# Reshaping a nanobody against a DUF5318 domain-containing protein

A tyrosine on a helix marked the site on the target, a DUF5318 domain-containing protein. Around it lay acidic loops and strands bearing aromatic side chains. The complexes were computed, and every effect on binding was estimated from those models rather than measured.

Target sequence: MRSERQIVDYALQRRSLLAAVRAGRVRVAQVCDADPYLLRAAKFHGRATDVACPVCRKEQLTHVSWVFGEKLGSVSGSARTPDEITRMSGTEEEFTVHVVEVCRTCRWNHLVQSYALGRPPQPKRTRGSRPPDRRTAIE

Starting nanobody: QVQLVESGGGLVQAGGSLRLSCAASGSIFDIHFAGWYRQAPGKQRELVAAIFKHMPPFYADSVKGRFTLSRDNAKNTVYLQMNSLKPEDTAVYYCNVDFGYPYWGQGTQVTVSS

A model of the two together, with the target as the first chain:
Amino acid sequence: MRSERQIVDYALQRRSLLAAVRAGRVRVAQVCDADPYLLRAAKFHGRATDVACPVCRKEQLTHVSWVFGEKLGSVSGSARTPDEITRMSGTEEEFTVHVVEVCRTCRWNHLVQSYALGRPPQPKRTRGSRPPDRRTAIE
Amino acid sequence: QVQLVESGGGLVQAGGSLRLSCAASGSIFDIHFAGWYRQAPGKQRELVAAIFKHMPPFYADSVKGRFTLSRDNAKNTVYLQMNSLKPEDTAVYYCNVDFGYPYWGQGTQVTVSS
Repeated sequence: MRSERQIVDYALQRRSLLAAVRAGRVRVAQVCDADPYLLRAAKFHGRATDVACPVCRKEQLTHVSWVFGEKLGSVSGSARTPDEITRMSGTEEEFTVHVVEVCRTCRWNHLVQSYALGRPPQPKRTRGSRPPDRRTAIE
Repeated sequence: QVQLVESGGGLVQAGGSLRLSCAASGSIFDIHFAGWYRQAPGKQRELVAAIFKHMPPFYADSVKGRFTLSRDNAKNTVYLQMNSLKPEDTAVYYCNVDFGYPYWGQGTQVTVSS
């Protein structure tokens, strides 16, 4: 299933940035700068949320989840749906997920969270090591 | 049509350095994504390094601290600086660059001898 590890939460950074925008220290154009690459990922791989865009308030944000991991091969660096990530968590060695929120109307975008999924790394083994335990012993 | 031209590969001794370049032909565009992949014989292609506008850069654990990806939008070129090369870095390296549409290079061979 999904035991997110090494969670980085960007809520404080997001709140601070929005305060700077409201105070006029940061211009709206500087934070509403999602590019076509992110917007395409939001359209085809995004997950709708119930959170209103903090800048334009005209639409609910879309989350895009990007996966990275040396053991993911050609999948590394791609946007994946929640269902795909759930399946990967059950079959892949450790990988990282970056979640980005995006407004498809005004192009607001920000990191939401980053975390690790998949099987935890195992210590290196010498010749003669036992096979790994198949149980998920850690909670 | 845009084509990517990779250069800078070759044979180098372990501990040495190479700088790969990936230059786009055509009009100058804003680079949205740039990544270098590699494929060793008998292995699947893997992402080595990537720069995104909206996320932290990615480097595979096996290359962190040794490889640096950079870009020069004025020249439509991305670079991979590879330092402290190891025999395990031997592979064909491919650039993948998105200017609004994803383009792939043809690949350049890097061979690291012990």

Numbering is sequential along each chain, with no antibody scheme. Each trial modified the baseline, meaning the best design so far.

## Trial 1

The binder changed from H to F at position 32 and D to P at position 98. H32 had touched target D35, P36 and Y37, while D98 had met target Y37 and formed a salt bridge with R40. Judged against the baseline, the pair conferred greatly diminished predicted binding and was discarded.

No reliable pose emerged, so contacts could not explain the loss.

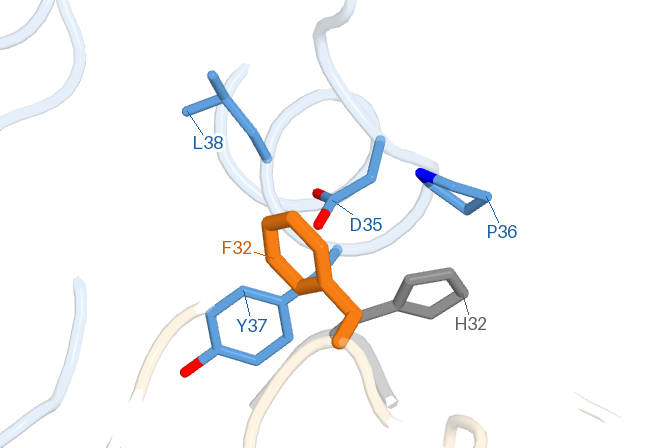
H to F at position 32, overlaid on the earlier pose near target D35, P36 and Y37, with the old side chain gray, the new orange and the target blue. Here and below, any dashes link polar atoms that lie close in one sampled model; the text goes by what most predictions agree on, which may be fewer bonds.

## Trial 2

This trial tried F to Y at position 58, which lay against target F68, and F to L at position 99, which had no stable partner. Binding rose, per the model, and the variant became the baseline.

Binder Y58 kept the ring contact and L99 remained unengaged, leaving the source of the gain unclear.

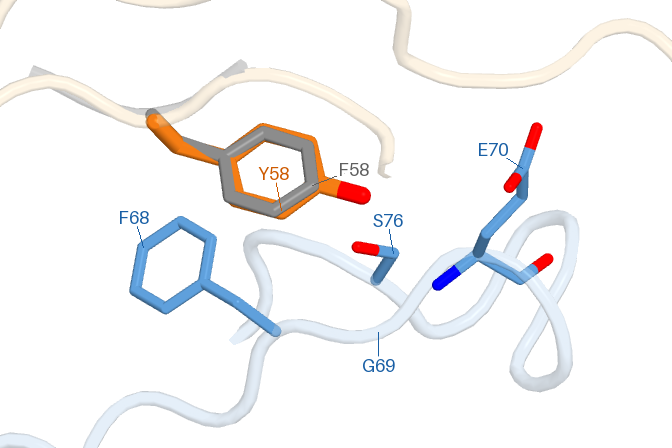
F to Y at position 58, beside target F68 and E70.

## Trial 3

Next came P to T at position 56, which touched target H98 and L111, and D to W at position 98, which engaged target Y37 and R40. The modeled complex suggested much looser binding, so the baseline stood.

The binder shifted, T56 lost its footing, and W98 kept only target Y37. Proline's rigid ring may have helped shape the CDR2 loop.

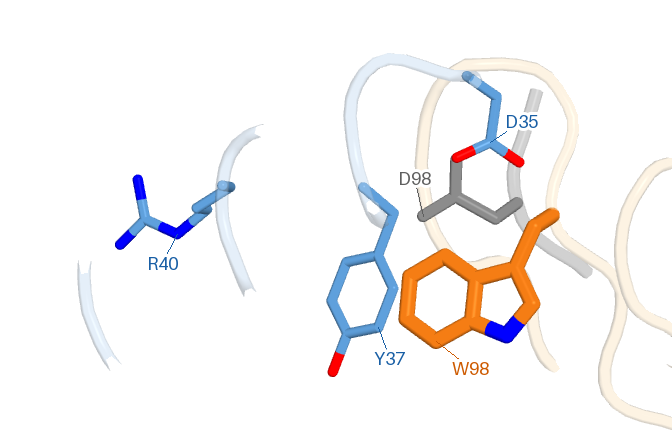
D to W at position 98, near target Y37 and R40.

## Trial 4

The changes were H to S at position 32, which touched target D35, P36 and Y37, and F to W at position 52, which met target Y37 and F68. With both, affinity was expected to increase, and they were carried forward.

In a shifted pose, binder S32 only grazed target D35, while W52 hydrogen-bonded to it and nestled against target Y37, L38 and W66. Binder H54 gained a bond to that aspartate's backbone, though D98 lost its salt bridge. Tryptophan's broader ring and NH donor plausibly suited this partly acidic, partly greasy patch, but neither change was tested alone.

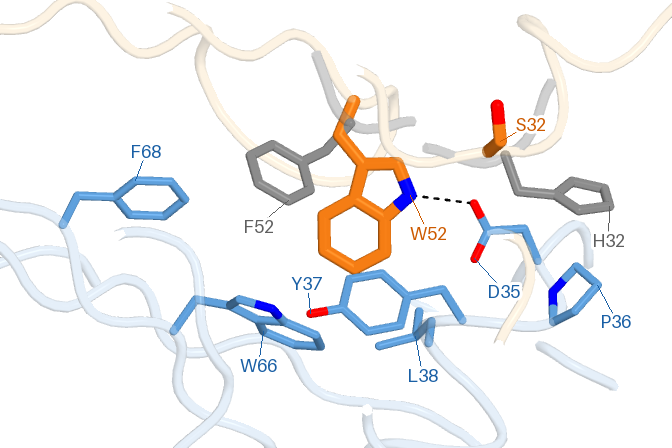
F to W at position 52 and H to S at position 32, among target D35, Y37, L38 and W66.

## Trial 5

I to V at position 31 accompanied Y to F at position 58. Binder I31 had brushed target D35 and P36, and Y58 by now both touched target F68 and bonded to E70's backbone. Applied to this binder, the pair was predicted to be highly detrimental and was dropped.

The pose moved, with V31 reaching target Y37 and F58 disengaging. Losing the hydroxyl may have removed an anchor, consistent with trial 2.

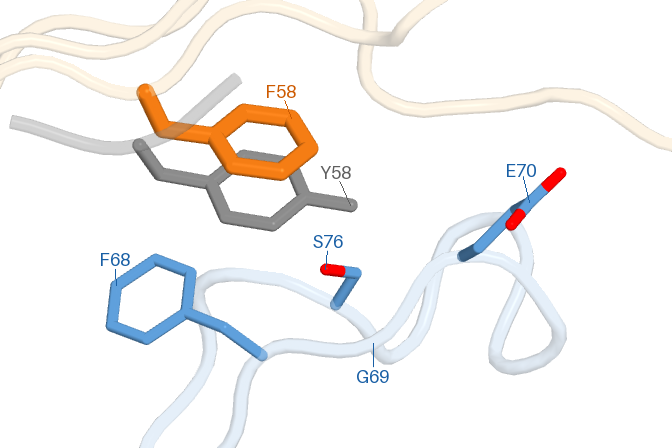
Y to F at position 58, beside target F68 and E70.

## Trial 6

W to F at position 52 was paired with H to S at position 54. Both old residues had hydrogen-bonded to target D35 and touched L38, and the histidine had also bonded to target N109. Against the baseline, predicted binding was sharply diminished, and neither was kept.

In the altered pose, F52 retained only target W66, and S54 made glancing contacts. The smaller side chains probably left the patch underfilled.

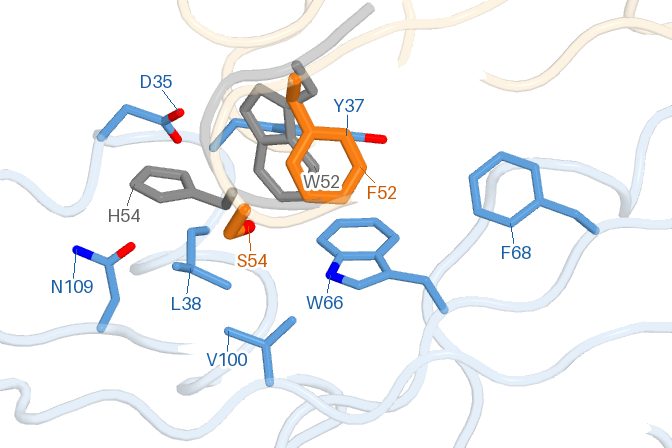
H to S at position 54 and W to F at position 52, near target D35, W66 and N109.

## Trial 7

This trial tried W to F at position 52, which contacted target D35, Y37, L38 and W66, and D to P at position 98, which touched target Y37 and T136. Binding dropped steeply, per the model, and the baseline stayed.

The binder moved, F52 met only target F68, and P98 lost contact. Neither new residue can donate a hydrogen bond, and proline may also have distorted CDR3.

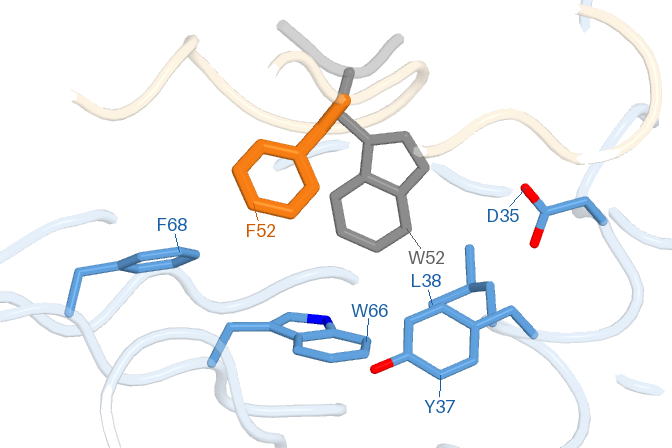
W to F at position 52, near target D35, W66 and F68.

## Trial 8

D to F at position 98 came with G to L at position 100. Binder D98 had touched target Y37 and T136, and G100's backbone had bonded to target R40. The modeled complex suggested looser binding, so both were set aside.

F98 lay against target P36, Y37 and R40, but L100 merely skimmed P36. The added packing apparently did not repay the lost backbone bond.

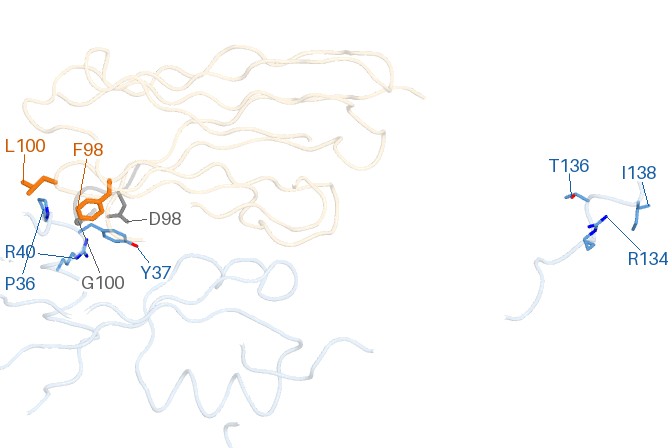
D to F at position 98 and G to L at position 100, near target P36, Y37 and R40.

## Trial 9

The changes were I to V at position 31, which brushed target D35 and P36, and F to R at position 33, which met target Y37 and F68. With these, affinity was expected to decrease greatly, leaving the baseline in place.

V31 had no lasting contact, R33 grazed target S76 and G77, and binder W52 lost its hold on target D35 and Y37. A flexible, charged side chain was probably a poor partner for the target's rings.

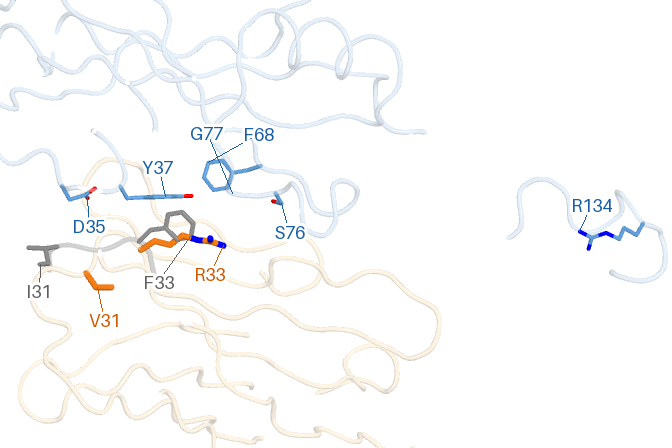
F to R at position 33 and I to V at position 31, near target D35, Y37 and F68.

## Trial 10

D to F at position 98, which touched target Y37 and T136, joined Y to M at position 101, which had no stable partner. The pair was predicted to be strongly detrimental to binding and was not retained.

F98 again met target P36, Y37 and R40, and M101 stayed free. The pose shifted and binder G100 lost its bond to target R40, suggesting that keeping glycine was not enough to hold the loop.

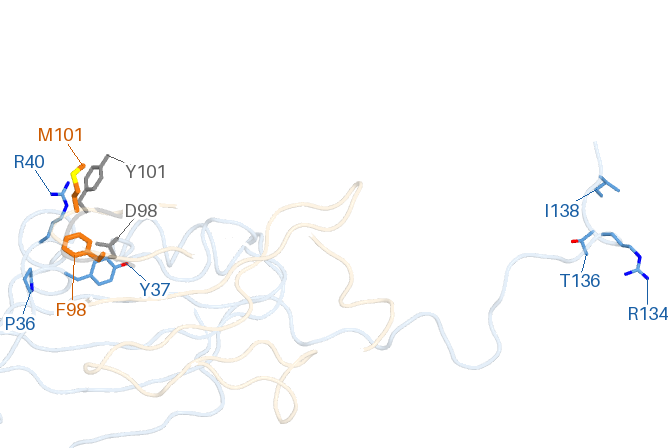
D to F at position 98 and Y to M at position 101, near target Y37, R40 and T136.

## Trial 11

F to L at position 33 accompanied P to N at position 102. Binder F33 had touched target Y37 and F68, and P102 had rested on target T136. Judged against the baseline, they conferred diminished predicted binding and were discarded.

L33 kept only target Y37, N102 disengaged, and binder G100 lost its backbone bond. Leucine may have been too small to span both rings.

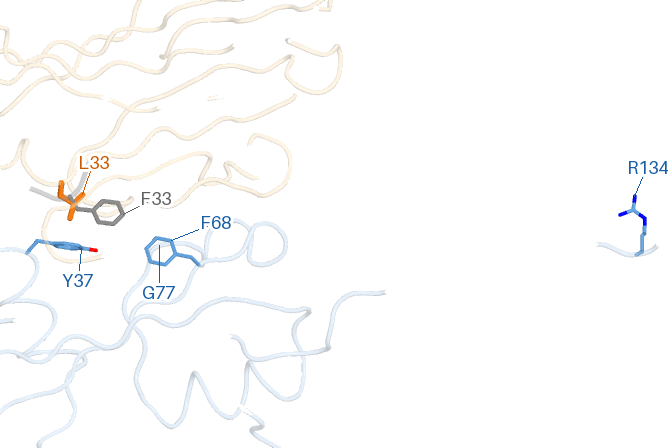
F to L at position 33, near target Y37 and F68.

## Trial 12

This trial tried W to F at position 52, the partner of target D35, Y37, L38 and W66, and D to Q at position 98, which touched target Y37 and T136. Binding fell sharply, per the model, so the baseline held.

F52 met only target F68, and Q98 only target Y37. Binder H54 lost its bond to target D35, as in trial 7, hinting that tryptophan helped position it.

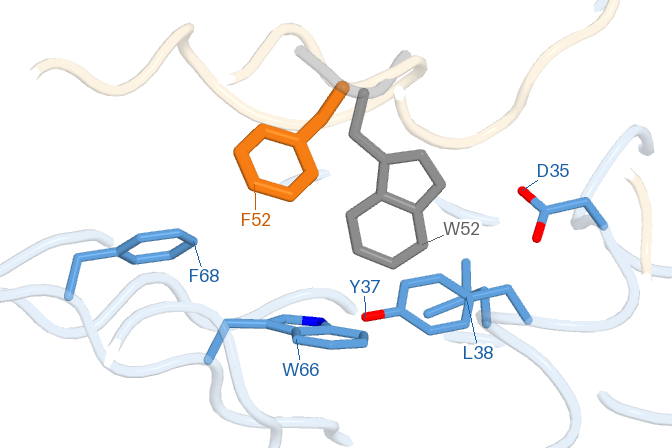
W to F at position 52, among target D35, Y37, L38 and F68.

## Trial 13

Next came P to I at position 56, which touched target H98 and L111, and Y to I at position 101, which had no regular contact. The modeled complex suggested looser binding, and neither was adopted.

I56 kept only target H98, I101 brushed target R40, and binder Y58 lost its hydrogen bond. As in trial 3, proline's shape may have mattered.

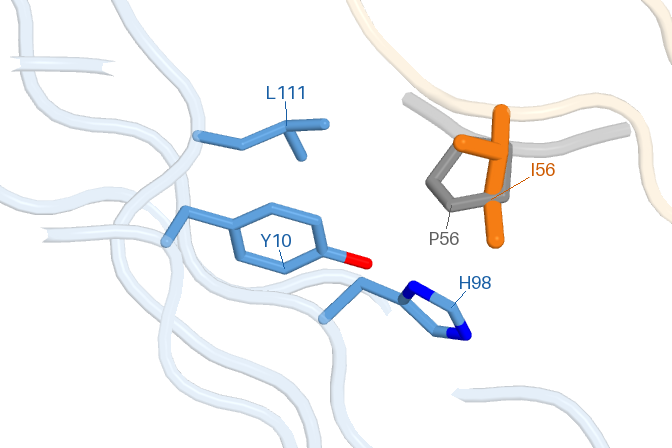
P to I at position 56, beside target H98 and L111.

## Trial 14

Y to H at position 58 was combined with D to Q at position 98. The tyrosine had engaged target F68 and E70, and the aspartate target Y37 and T136. With both replaced, affinity was expected to decrease greatly, and the baseline remained.

The binder could not be placed reliably, leaving the cause unresolved.

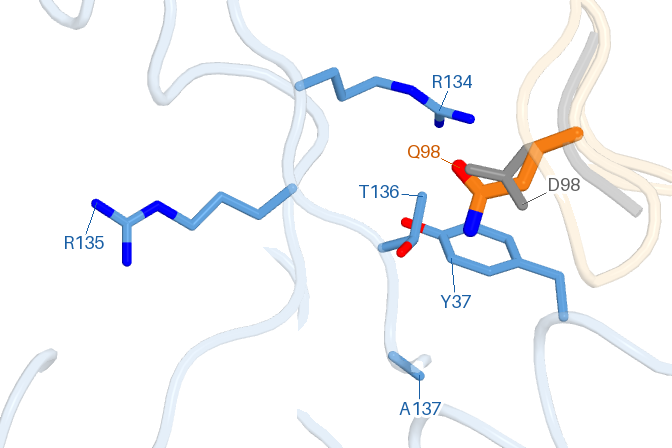
D to Q at position 98, overlaid on the earlier pose near target Y37 and T136.

## Trial 15

K to Y at position 53 came with M to S at position 55. Binder K53 had formed a salt bridge and a hydrogen bond with target D33, while M55 had lain against target W66, F68 and H98. The pair was predicted to be severely detrimental to binding and was dropped.

No trustworthy pose resulted, though losing both a complementary charge and a hydrophobic filler was a plausible cause.

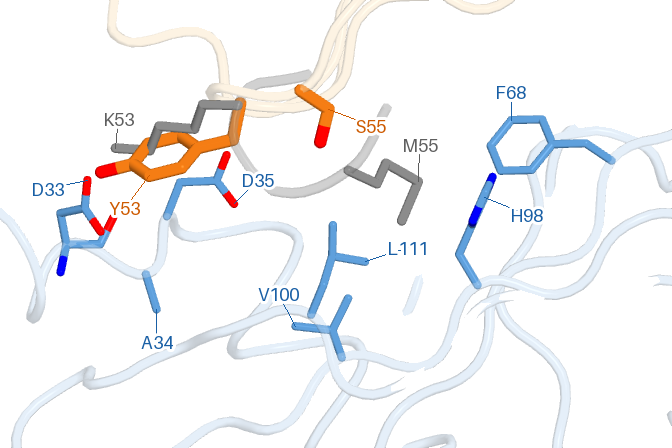
M to S at position 55 and K to Y at position 53, overlaid on the earlier pose near target D33, F68 and H98.

## What the predictions favored

The best design came from trial 4 and was predicted to bind far better than the start, with a confidently modeled interface. It carried S32, W52, Y58 and L99.

Final nanobody: QVQLVESGGGLVQAGGSLRLSCAASGSIFDISFAGWYRQAPGKQRELVAAIWKHMPPYYADSVKGRFTLSRDNAKNTVYLQMNSLKPEDTAVYYCNVDLGYPYWGQGTQVTVSS

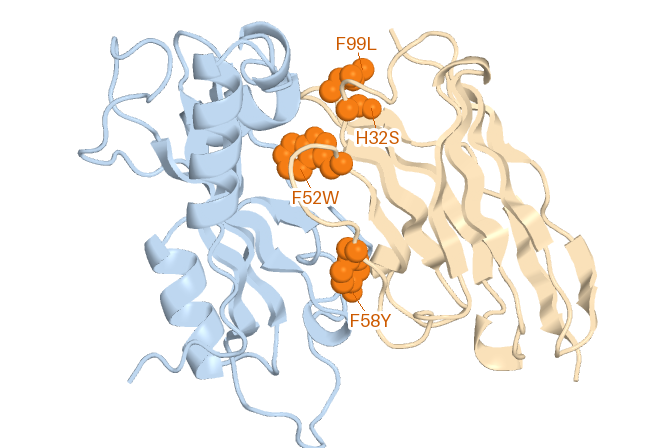
The whole final complex, with the target pale blue, the binder pale orange and the changed side chains as orange spheres.

Because changes came in pairs, preferences at single positions remained inferences. CDR2 carried much of the interface. There the predictions favored rings that also hydrogen-bond: W52 and H54 around target D35, and Y58 by target F68 and E70. They also favored positive K53 opposite target D33, and nonpolar M55 and P56 against the target's strands.

Elsewhere on the binder, they favored aromatic F33 against target Y37 and F68, and a CDR3 retaining D98, G100 and P102. They argued against shrinking the CDR2 rings, putting a charge at position 33, or replacing D98, since every variant that did so fared worse.